The target is a ubiquitin family protein from Parabasalia, and the stretch shown may be one domain of it: MLIYVHTVSGRKHQLEVEPSITIAAIKEELLQREGISIEQQRLLFRGQNLTDNQTVETAHISAGEVLHMVLALRAG

The binder is a nanobody, and this is how it stands before any mutation: QVQLQESGGGLVQPGGSLRLSCIASGRSISDYNVGWFRQVPGKERTFVSGIAKDNDEEYYVNSVKGRFTISRDRAKNTVYLQMNSLKPEDTAVYYCAASEDWYEFDYWGQGTQVTVSS

The two are predicted to dock like this:
Amino acid sequence: MLIYVHTVSGRKHQLEVEPSITIAAIKEELLQREGISIEQQRLLFRGQNLTDNQTVETAHISAGEVLHMVLALRAG
Amino acid sequence: QVQLQESGGGLVQPGGSLRLSCIASGRSISDYNVGWFRQVPGKERTFVSGIAKDNDEEYYVNSVKGRFTISRDRAKNTVYLQMNSLKPEDTAVYYCAASEDWYEFDYWGQGTQVTVSS
Repeated sequence: MLIYVHTVSGRKHQLEVEPSITIAAIKEELLQREGISIEQQRLLFRGQNLTDNQTVETAHISAGEVLHMVLALRAG
Repeated sequence: QVQLQESGGGLVQPGGSLRLSCIASGRSISDYNVGWFRQVPGKERTFVSGIAKDNDEEYYVNSVKGRFTISRDRAKNTVYLQMNSLKPEDTAVYYCAASEDWYEFDYWGQGTQVTVSS
């Protein structure tokens, strides 16, 4: 399925993923494309924070949806 | 509403240092997350470093960790990027940008050229 990630650089990355892909694996792909370490990434879907153990399926992300990658606050 | 102006770019030899400044006007720089981005001609702009509005937490892409340092001077309404151990691959136009939430960067400077000659 195709999903999109809008990152802090202003780019919209197209990802072909299986529904079983974890949020952690998506962050690894974004590390390769953006150079931002996984610990610094926070992925949001419809304003909700996604945790590393979730999958596209368990987070109810459908084809064509847009995730946002923002920078994680350490203390926050 | 906030206006940003970069300065401090230039030509430097490999291994050299530069300090970029991002001076804000119209609003306090303290109200914003500030990011530094860079763009090589013919390629998309990429994130370099950022500093959080609330706690000054610092962010770096892996390629610049240990070499670049971001900081904020709230009294001077300025964000700095100290660039040390510069390499030819650091050559780019550097932009600073401001965002309230990291979600979108709505305010951008004009850019400053950094050239590292080999």

Both chains are numbered straight through from their first residue, with no antibody numbering scheme. Every structure here, and every verdict on binding, is computed; nothing has been measured.

Where does this nanobody sit? In the model it covers a mostly greasy face of the target: V8, L44, V70 and L71, with H68 beside them and the tail residues A72, L73 and R74 at the edge. In ubiquitin itself, the patch around residues 8, 44 and 70 is a well-known docking surface. The binder's framework does much of the work. F37 rests on the target's S9, F47 reaches V8, I36 and L71, and E44 pairs its negative charge with R11. Y60 and N62 hydrogen-bond through their backbones to Q40 and G35, and V61 sits against G35. From the second loop, E57 meets R74 and Y59 covers Q40, L71 and A72. From the third, W102 lies on V70 and L71, while Y103 touches L44 and H68.

Start with E57 in the second loop. Its side chain contacts the target's R74 and hydrogen-bonds to that residue's backbone. Would you be so kind as to tell me whether the E57->D variant binds the target more tightly or more loosely than the template does? More tightly, the prediction says, and by a large margin, so D57 joins the template. Yet D57 makes the same contacts E57 made. Elsewhere, the backbone of the binder's E58 gains a hydrogen bond to R74, and Y103 loses its hydrogen bond to H68. The acid is kept and only its length changes; these contacts don't explain so large a gain.

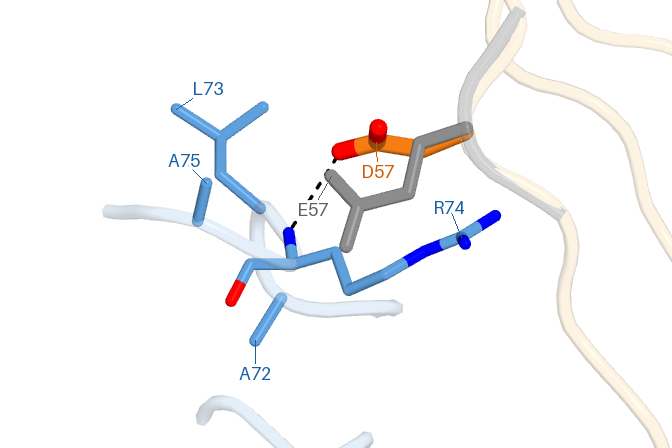
E57->D in close-up, old side chain gray, new one orange, and the target's A72, L73, R74 and A75 blue. These views use one predicted model apiece and draw its polar contacts as dashes; some don't hold up in repeat predictions, and the text doesn't count them.

Two positions along is Y59, whose ring lies against the target's Q40, L71 and A72 and whose side chain hydrogen-bonds to the backbone of A72. Does Y59->R undermine what the template already does well? Yes, severely, by prediction, and the template keeps its tyrosine. The model finds no placement for R59 that it can trust, so there are no new contacts to read. A likely reason is that a flexible, charged side chain makes a poor substitute for an aromatic ring beside L71.

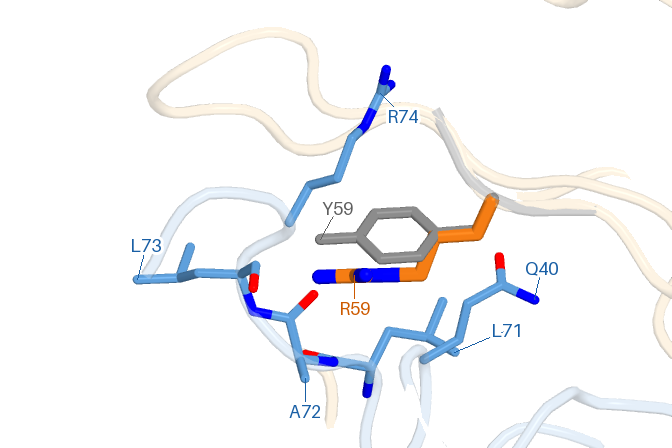
Y59->R laid onto the earlier design's pose, near the target's Q40, L71, A72, L73 and R74.

Now N55, at the rim of the interface, just grazing the target's L73. Is binding preserved in the N55->G variant? Essentially preserved, the computation suggests, and the template stays as it is. G55 has no lasting contact with the target. Y103 recovers its hydrogen bond to H68, while E58's backbone loses the one to R74. Probably so little rests on N55 that removing its side chain costs almost nothing.

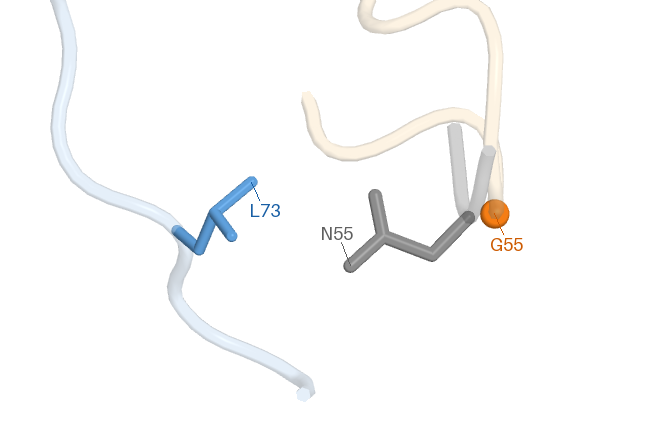
N55->G in close-up, with the target's L73.

Back to Y59, with its ring on Q40, L71 and A72 and its hydrogen bond to the A72 backbone. What is the impact of Y59->D on binding strength? It is predicted to fall sharply, and the mutation isn't carried forward. Again the model offers no reliable placement for the new side chain. Aspartate is small and charged, so it probably can't replace the ring's contact with the greasy L71.

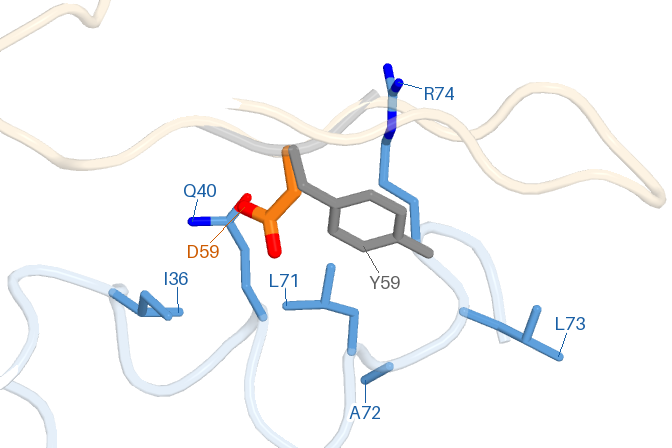
Y59->D laid onto the earlier design's pose, near the target's I36, Q40, L71, A72, L73 and R74.

The next round changes two residues at once, D57->Q + Y103->L. In the template, D57 contacts R74 and hydrogen-bonds to its backbone, while Y103 lies against the target's L44, H68 and V70. Does the pair bind more tightly than the template or more loosely? More tightly, it is predicted, by a plain margin, and both mutations enter the template. Q57 now hydrogen-bonds to the backbones of both A72 and R74 and also touches L73. L103 keeps H68 and V70 but gives up L44, and E58's backbone loses its hydrogen bond to R74. The extra hydrogen bond at 57 may help, but the two mutations arrive together, so neither can claim the gain.

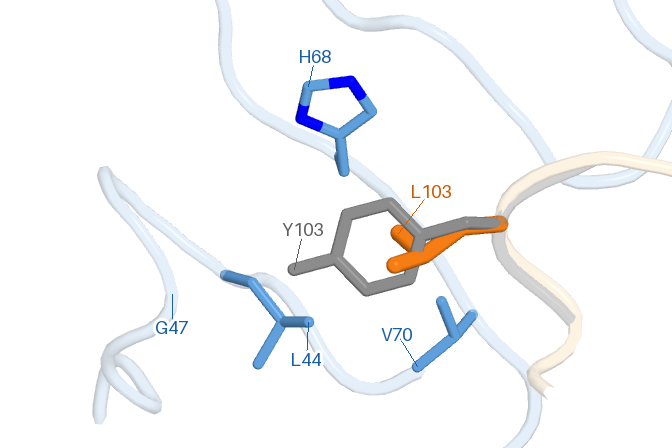
Y103->L in close-up, with the target's L44, G47, H68 and V70.

If charge were the whole trouble at 59, a neutral side chain should do better. Y59 still covers Q40, L71 and A72 and holds the A72 backbone. Does Y59->N undermine the template's strengths? It does, and badly, according to the prediction; the tyrosine stays. N59 gets no dependable placement either. Asparagine carries no charge, so charge can't be the only problem. The lost bulk and aromatic surface probably matter too.

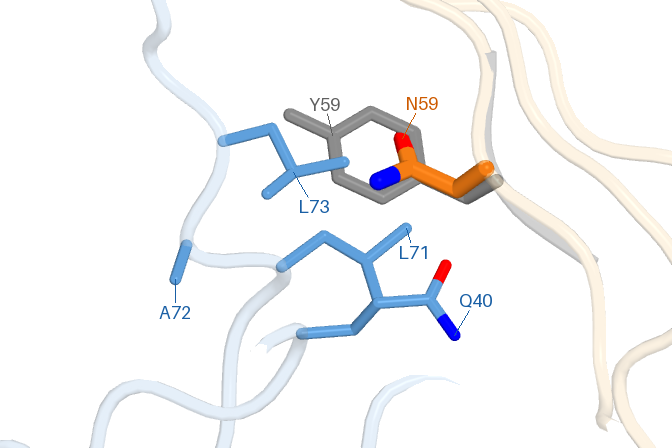
Y59->N in close-up, with the target's Q40, L71, A72 and L73.

What about a very small change? A52 has only a methyl group for a side chain, and it makes just slight contact with the target's L73. Is binding preserved in the A52->G variant? No, it is predicted to be reduced, plainly though not drastically, and A52 remains in the template. G52 keeps no lasting contact with the target. Losing a methyl group near L73 may cost a little, and glycine may also loosen the loop, but the contacts alone don't settle it.

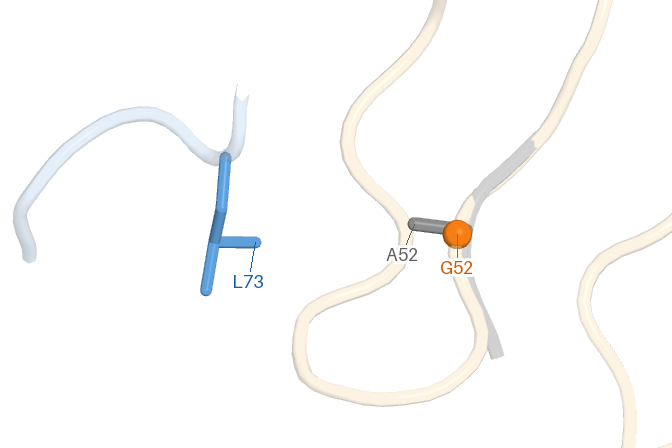
A52->G in close-up, with the target's L73.

Consider Q57 in the current template, touching L73 and R74 and hydrogen-bonding to the backbones of A72 and R74. R74 is positively charged, so a negative partner looks tempting. What does Q57->E do to binding strength? It is expected to drop a long way, and Q57 stays. E57 does form a salt bridge with R74, but both backbone hydrogen bonds and the contact with L73 are gone. The likely lesson is that one charge pair on this tail doesn't repay what the neutral amide was doing.

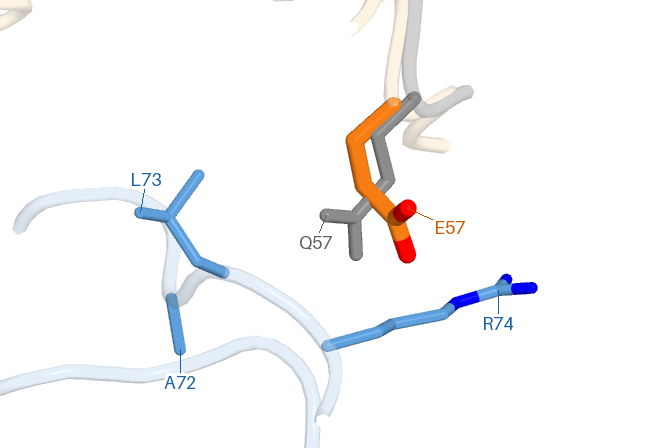
Q57->E in close-up, with the target's A72, L73 and R74.

Can tyrosine's hydroxyl be spared if a new ring is added nearby? The round is A52->Y + Y59->F. A52 only brushes L73; Y59 covers Q40, L71 and A72 and hydrogen-bonds to the A72 backbone. Is this variant the tighter binder, or the template? The template, by a wide predicted margin, so neither mutation is kept. Y52 does settle on L73, and F59 holds all of Y59's neighbors and adds L73, but the hydrogen bond to A72 disappears. F47 also loses S9, and W102 loses V70. The missing hydroxyl is a plausible part of the cost, though the larger residue at 52 may share the blame.

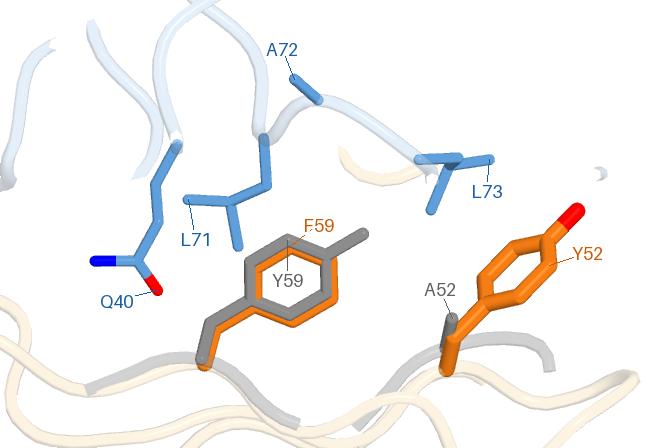
A52->Y + Y59->F in close-up, with the target's Q40, L71, A72 and L73.

Turn to the third loop and D101->Y + L103->A. D101 has only marginal contact with the target's V70, while L103 lies on H68 and V70. Does the pair undermine what the template does well? Yes, heavily, in the model's judgment, and the template is unchanged. Y101 finds no lasting contact, and A103 keeps only a faint one with V70. F37 gains V8, but F47 loses S9 and F105 loses V8. Alanine is probably too small to fill leucine's place, though the change at 101 can't be separated from it.

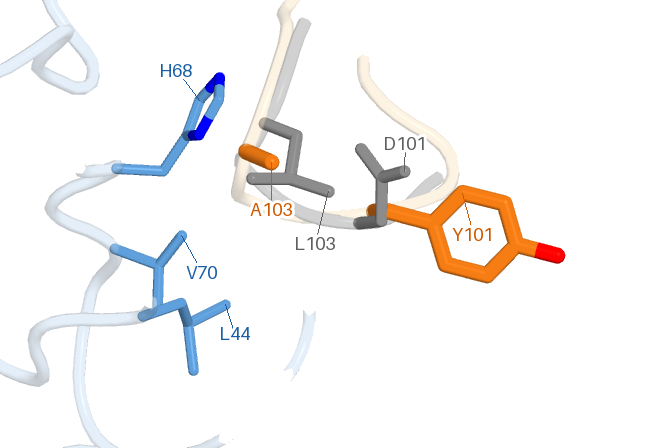
D101->Y + L103->A in close-up, with the target's L44, H68 and V70.

Suppose both loop positions turn greasy, as A52->L + Y59->L. A52 still just grazes L73, and Y59 still has its ring on Q40, L71 and A72 and its bond to the A72 backbone. Is binding preserved? No, the prediction is a large loss, and both original residues stay. Neither leucine is placed with any confidence. Leucine is hydrophobic enough for L71 but brings no ring and no hydrogen bond, which may be what hurts, with the share due to L52 unknown.

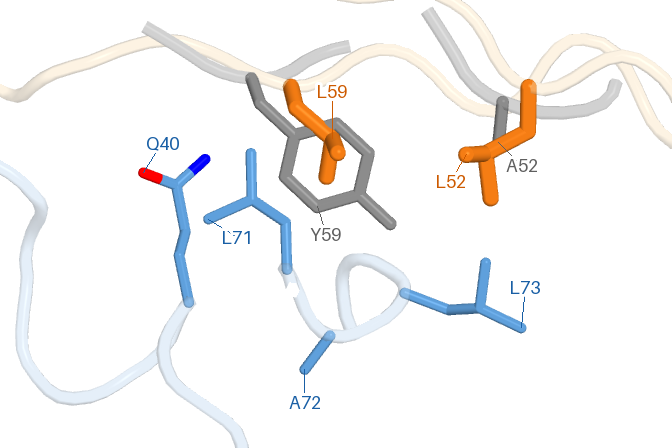
A52->L + Y59->L in close-up, with the target's Q40, L71, A72 and L73.

N55 grazes L73, a greasy residue, so would a greasy partner gain anything? What is the impact of N55->L on binding strength? Next to none, the computation indicates, and the template keeps N55. L55 makes no lasting contact with the target, L73 included. The side chain is probably too far out at the edge for its greasiness to count.

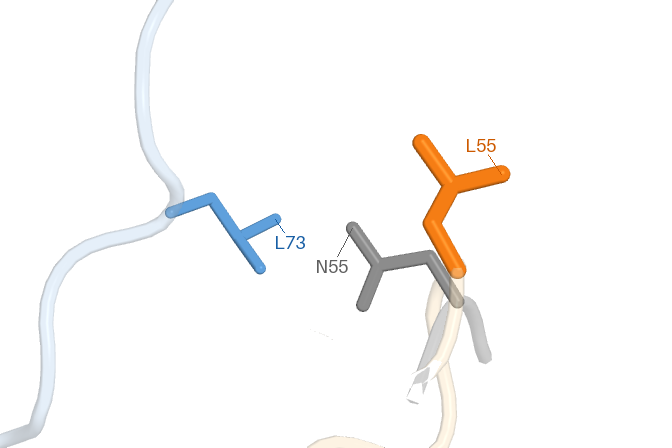
N55->L in close-up, with the target's L73.

And a bigger ring at 59? The round is N55->M + Y59->W. N55 has its slight touch on L73; Y59 has Q40, L71, A72 and the hydrogen bond to the A72 backbone. Does the variant bind more tightly than the template, or more loosely? Much more loosely, it is predicted, and neither mutation is adopted. On paper that is surprising. W59 keeps every one of Y59's contacts, hydrogen bond included, and adds L73; M55 reaches L73 as well, and N62 gains G35. The one listed loss is F47's contact with S9. Tryptophan may simply be too bulky here, but the contacts don't show it.

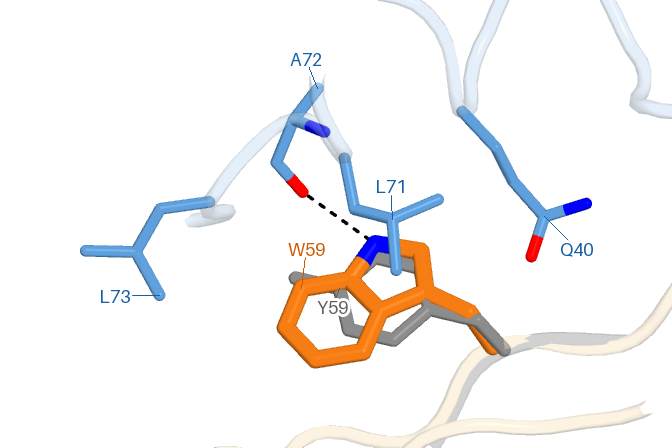
Y59->W in close-up, with the target's Q40, L71, A72 and L73.

Another third-loop pair is D101->Q + F105->I. D101 has its marginal contact with V70, and F105 rests its ring on the target's V8. Does this undermine the template? Yes, by a large predicted margin, and both residues stay as they were. Q101 has no lasting contact, and I105 only skims V8. F37 picks up V8 and N62 picks up G35, while F47 loses S9. The smaller, non-aromatic isoleucine probably covers V8 less well, but the change at 101 came with it.

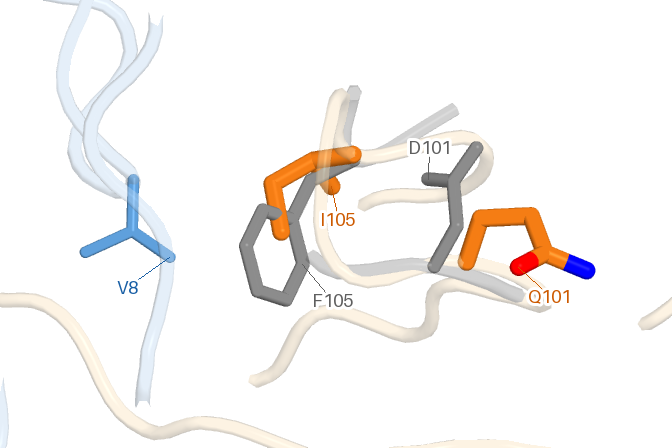
D101->Q + F105->I in close-up, with the target's V8.

One more hydrophobic candidate for 59, this time on its own: Y59->I, replacing the ring on Q40, L71 and A72 and the hydrogen bond to the A72 backbone. Is binding preserved? It is not; a steep loss is predicted, and Y59 holds its place. The model can't place I59 reliably. Greasiness without a ring or a hydrogen bond is apparently not enough.

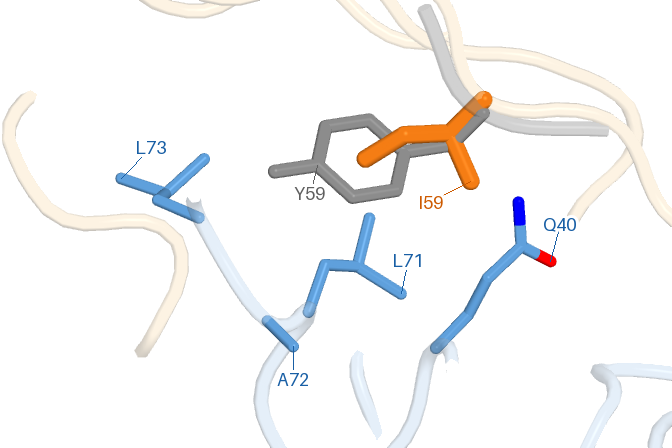
Y59->I in close-up, with the target's Q40, L71, A72 and L73.

Last, the residue between the two busy ones. E58 points little at the target, with only a slight touch on Q40. What does E58->Y do to binding strength? It is predicted to fall far, so E58 stays. Y58 has the same slight touch on Q40, so the contacts offer no explanation. The change swaps a charge for a large ring, and its effect may lie within the binder itself.

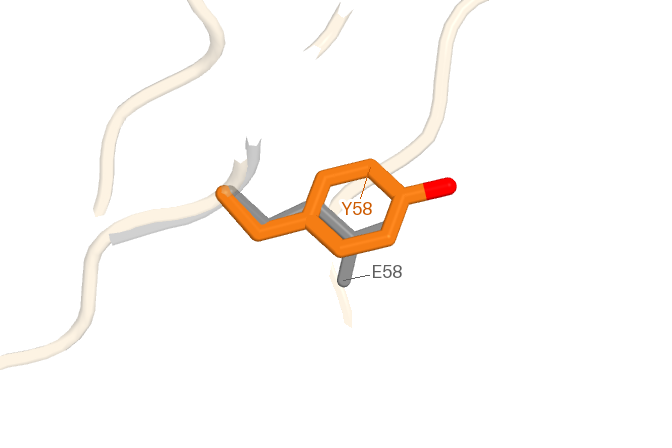
E58->Y in close-up, where no target residue is near enough to be drawn.

So the best design overall is the template after the round that brought in Q57 and L103. It differs from the starting nanobody at those two positions only, and it is predicted to bind far better: QVQLQESGGGLVQPGGSLRLSCIASGRSISDYNVGWFRQVPGKERTFVSGIAKDNDQEYYVNSVKGRFTISRDRAKNTVYLQMNSLKPEDTAVYYCAASEDWLEFDYWGQGTQVTVSS

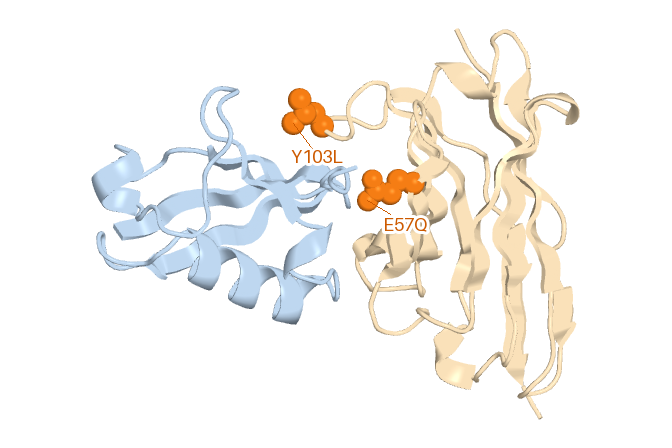
The whole complex, target pale blue and binder pale orange, with the side chains that differ from the start, at 57 and 103, as orange spheres.

What, then, does this target want from a binder? The predictions favor a tyrosine at 59 above all, one that covers Q40, L71 and A72 and hydrogen-bonds to the A72 backbone. Arginine, aspartate, asparagine and isoleucine each fail there alone; phenylalanine, leucine and tryptophan fail in company, so their own share is less certain. At 57, beside the tail, they favor a neutral amide that can hydrogen-bond to the backbones of A72 and R74. Glutamate is much worse in the final setting, despite its salt bridge, though glutamine has never been compared with aspartate on its own.

At 103, a medium-sized greasy side chain against H68 and V70 looks suitable, and at 105 an aromatic one on V8, but both hints come from paired mutations. Position 52 prefers alanine to glycine, and larger residues there were tried only alongside changes at 59. Position 55 tolerates glycine or leucine, so it is a poor place to look for gains. E58 is best left alone, even though its contacts don't say why. The framework contacts, F37, E44, F47, Y60, V61 and N62, were never mutated, so their importance is inferred from the model only. Above all, avoid trading a well-placed polar contact for charge or grease alone, and don't assume that more contacts mean tighter predicted binding.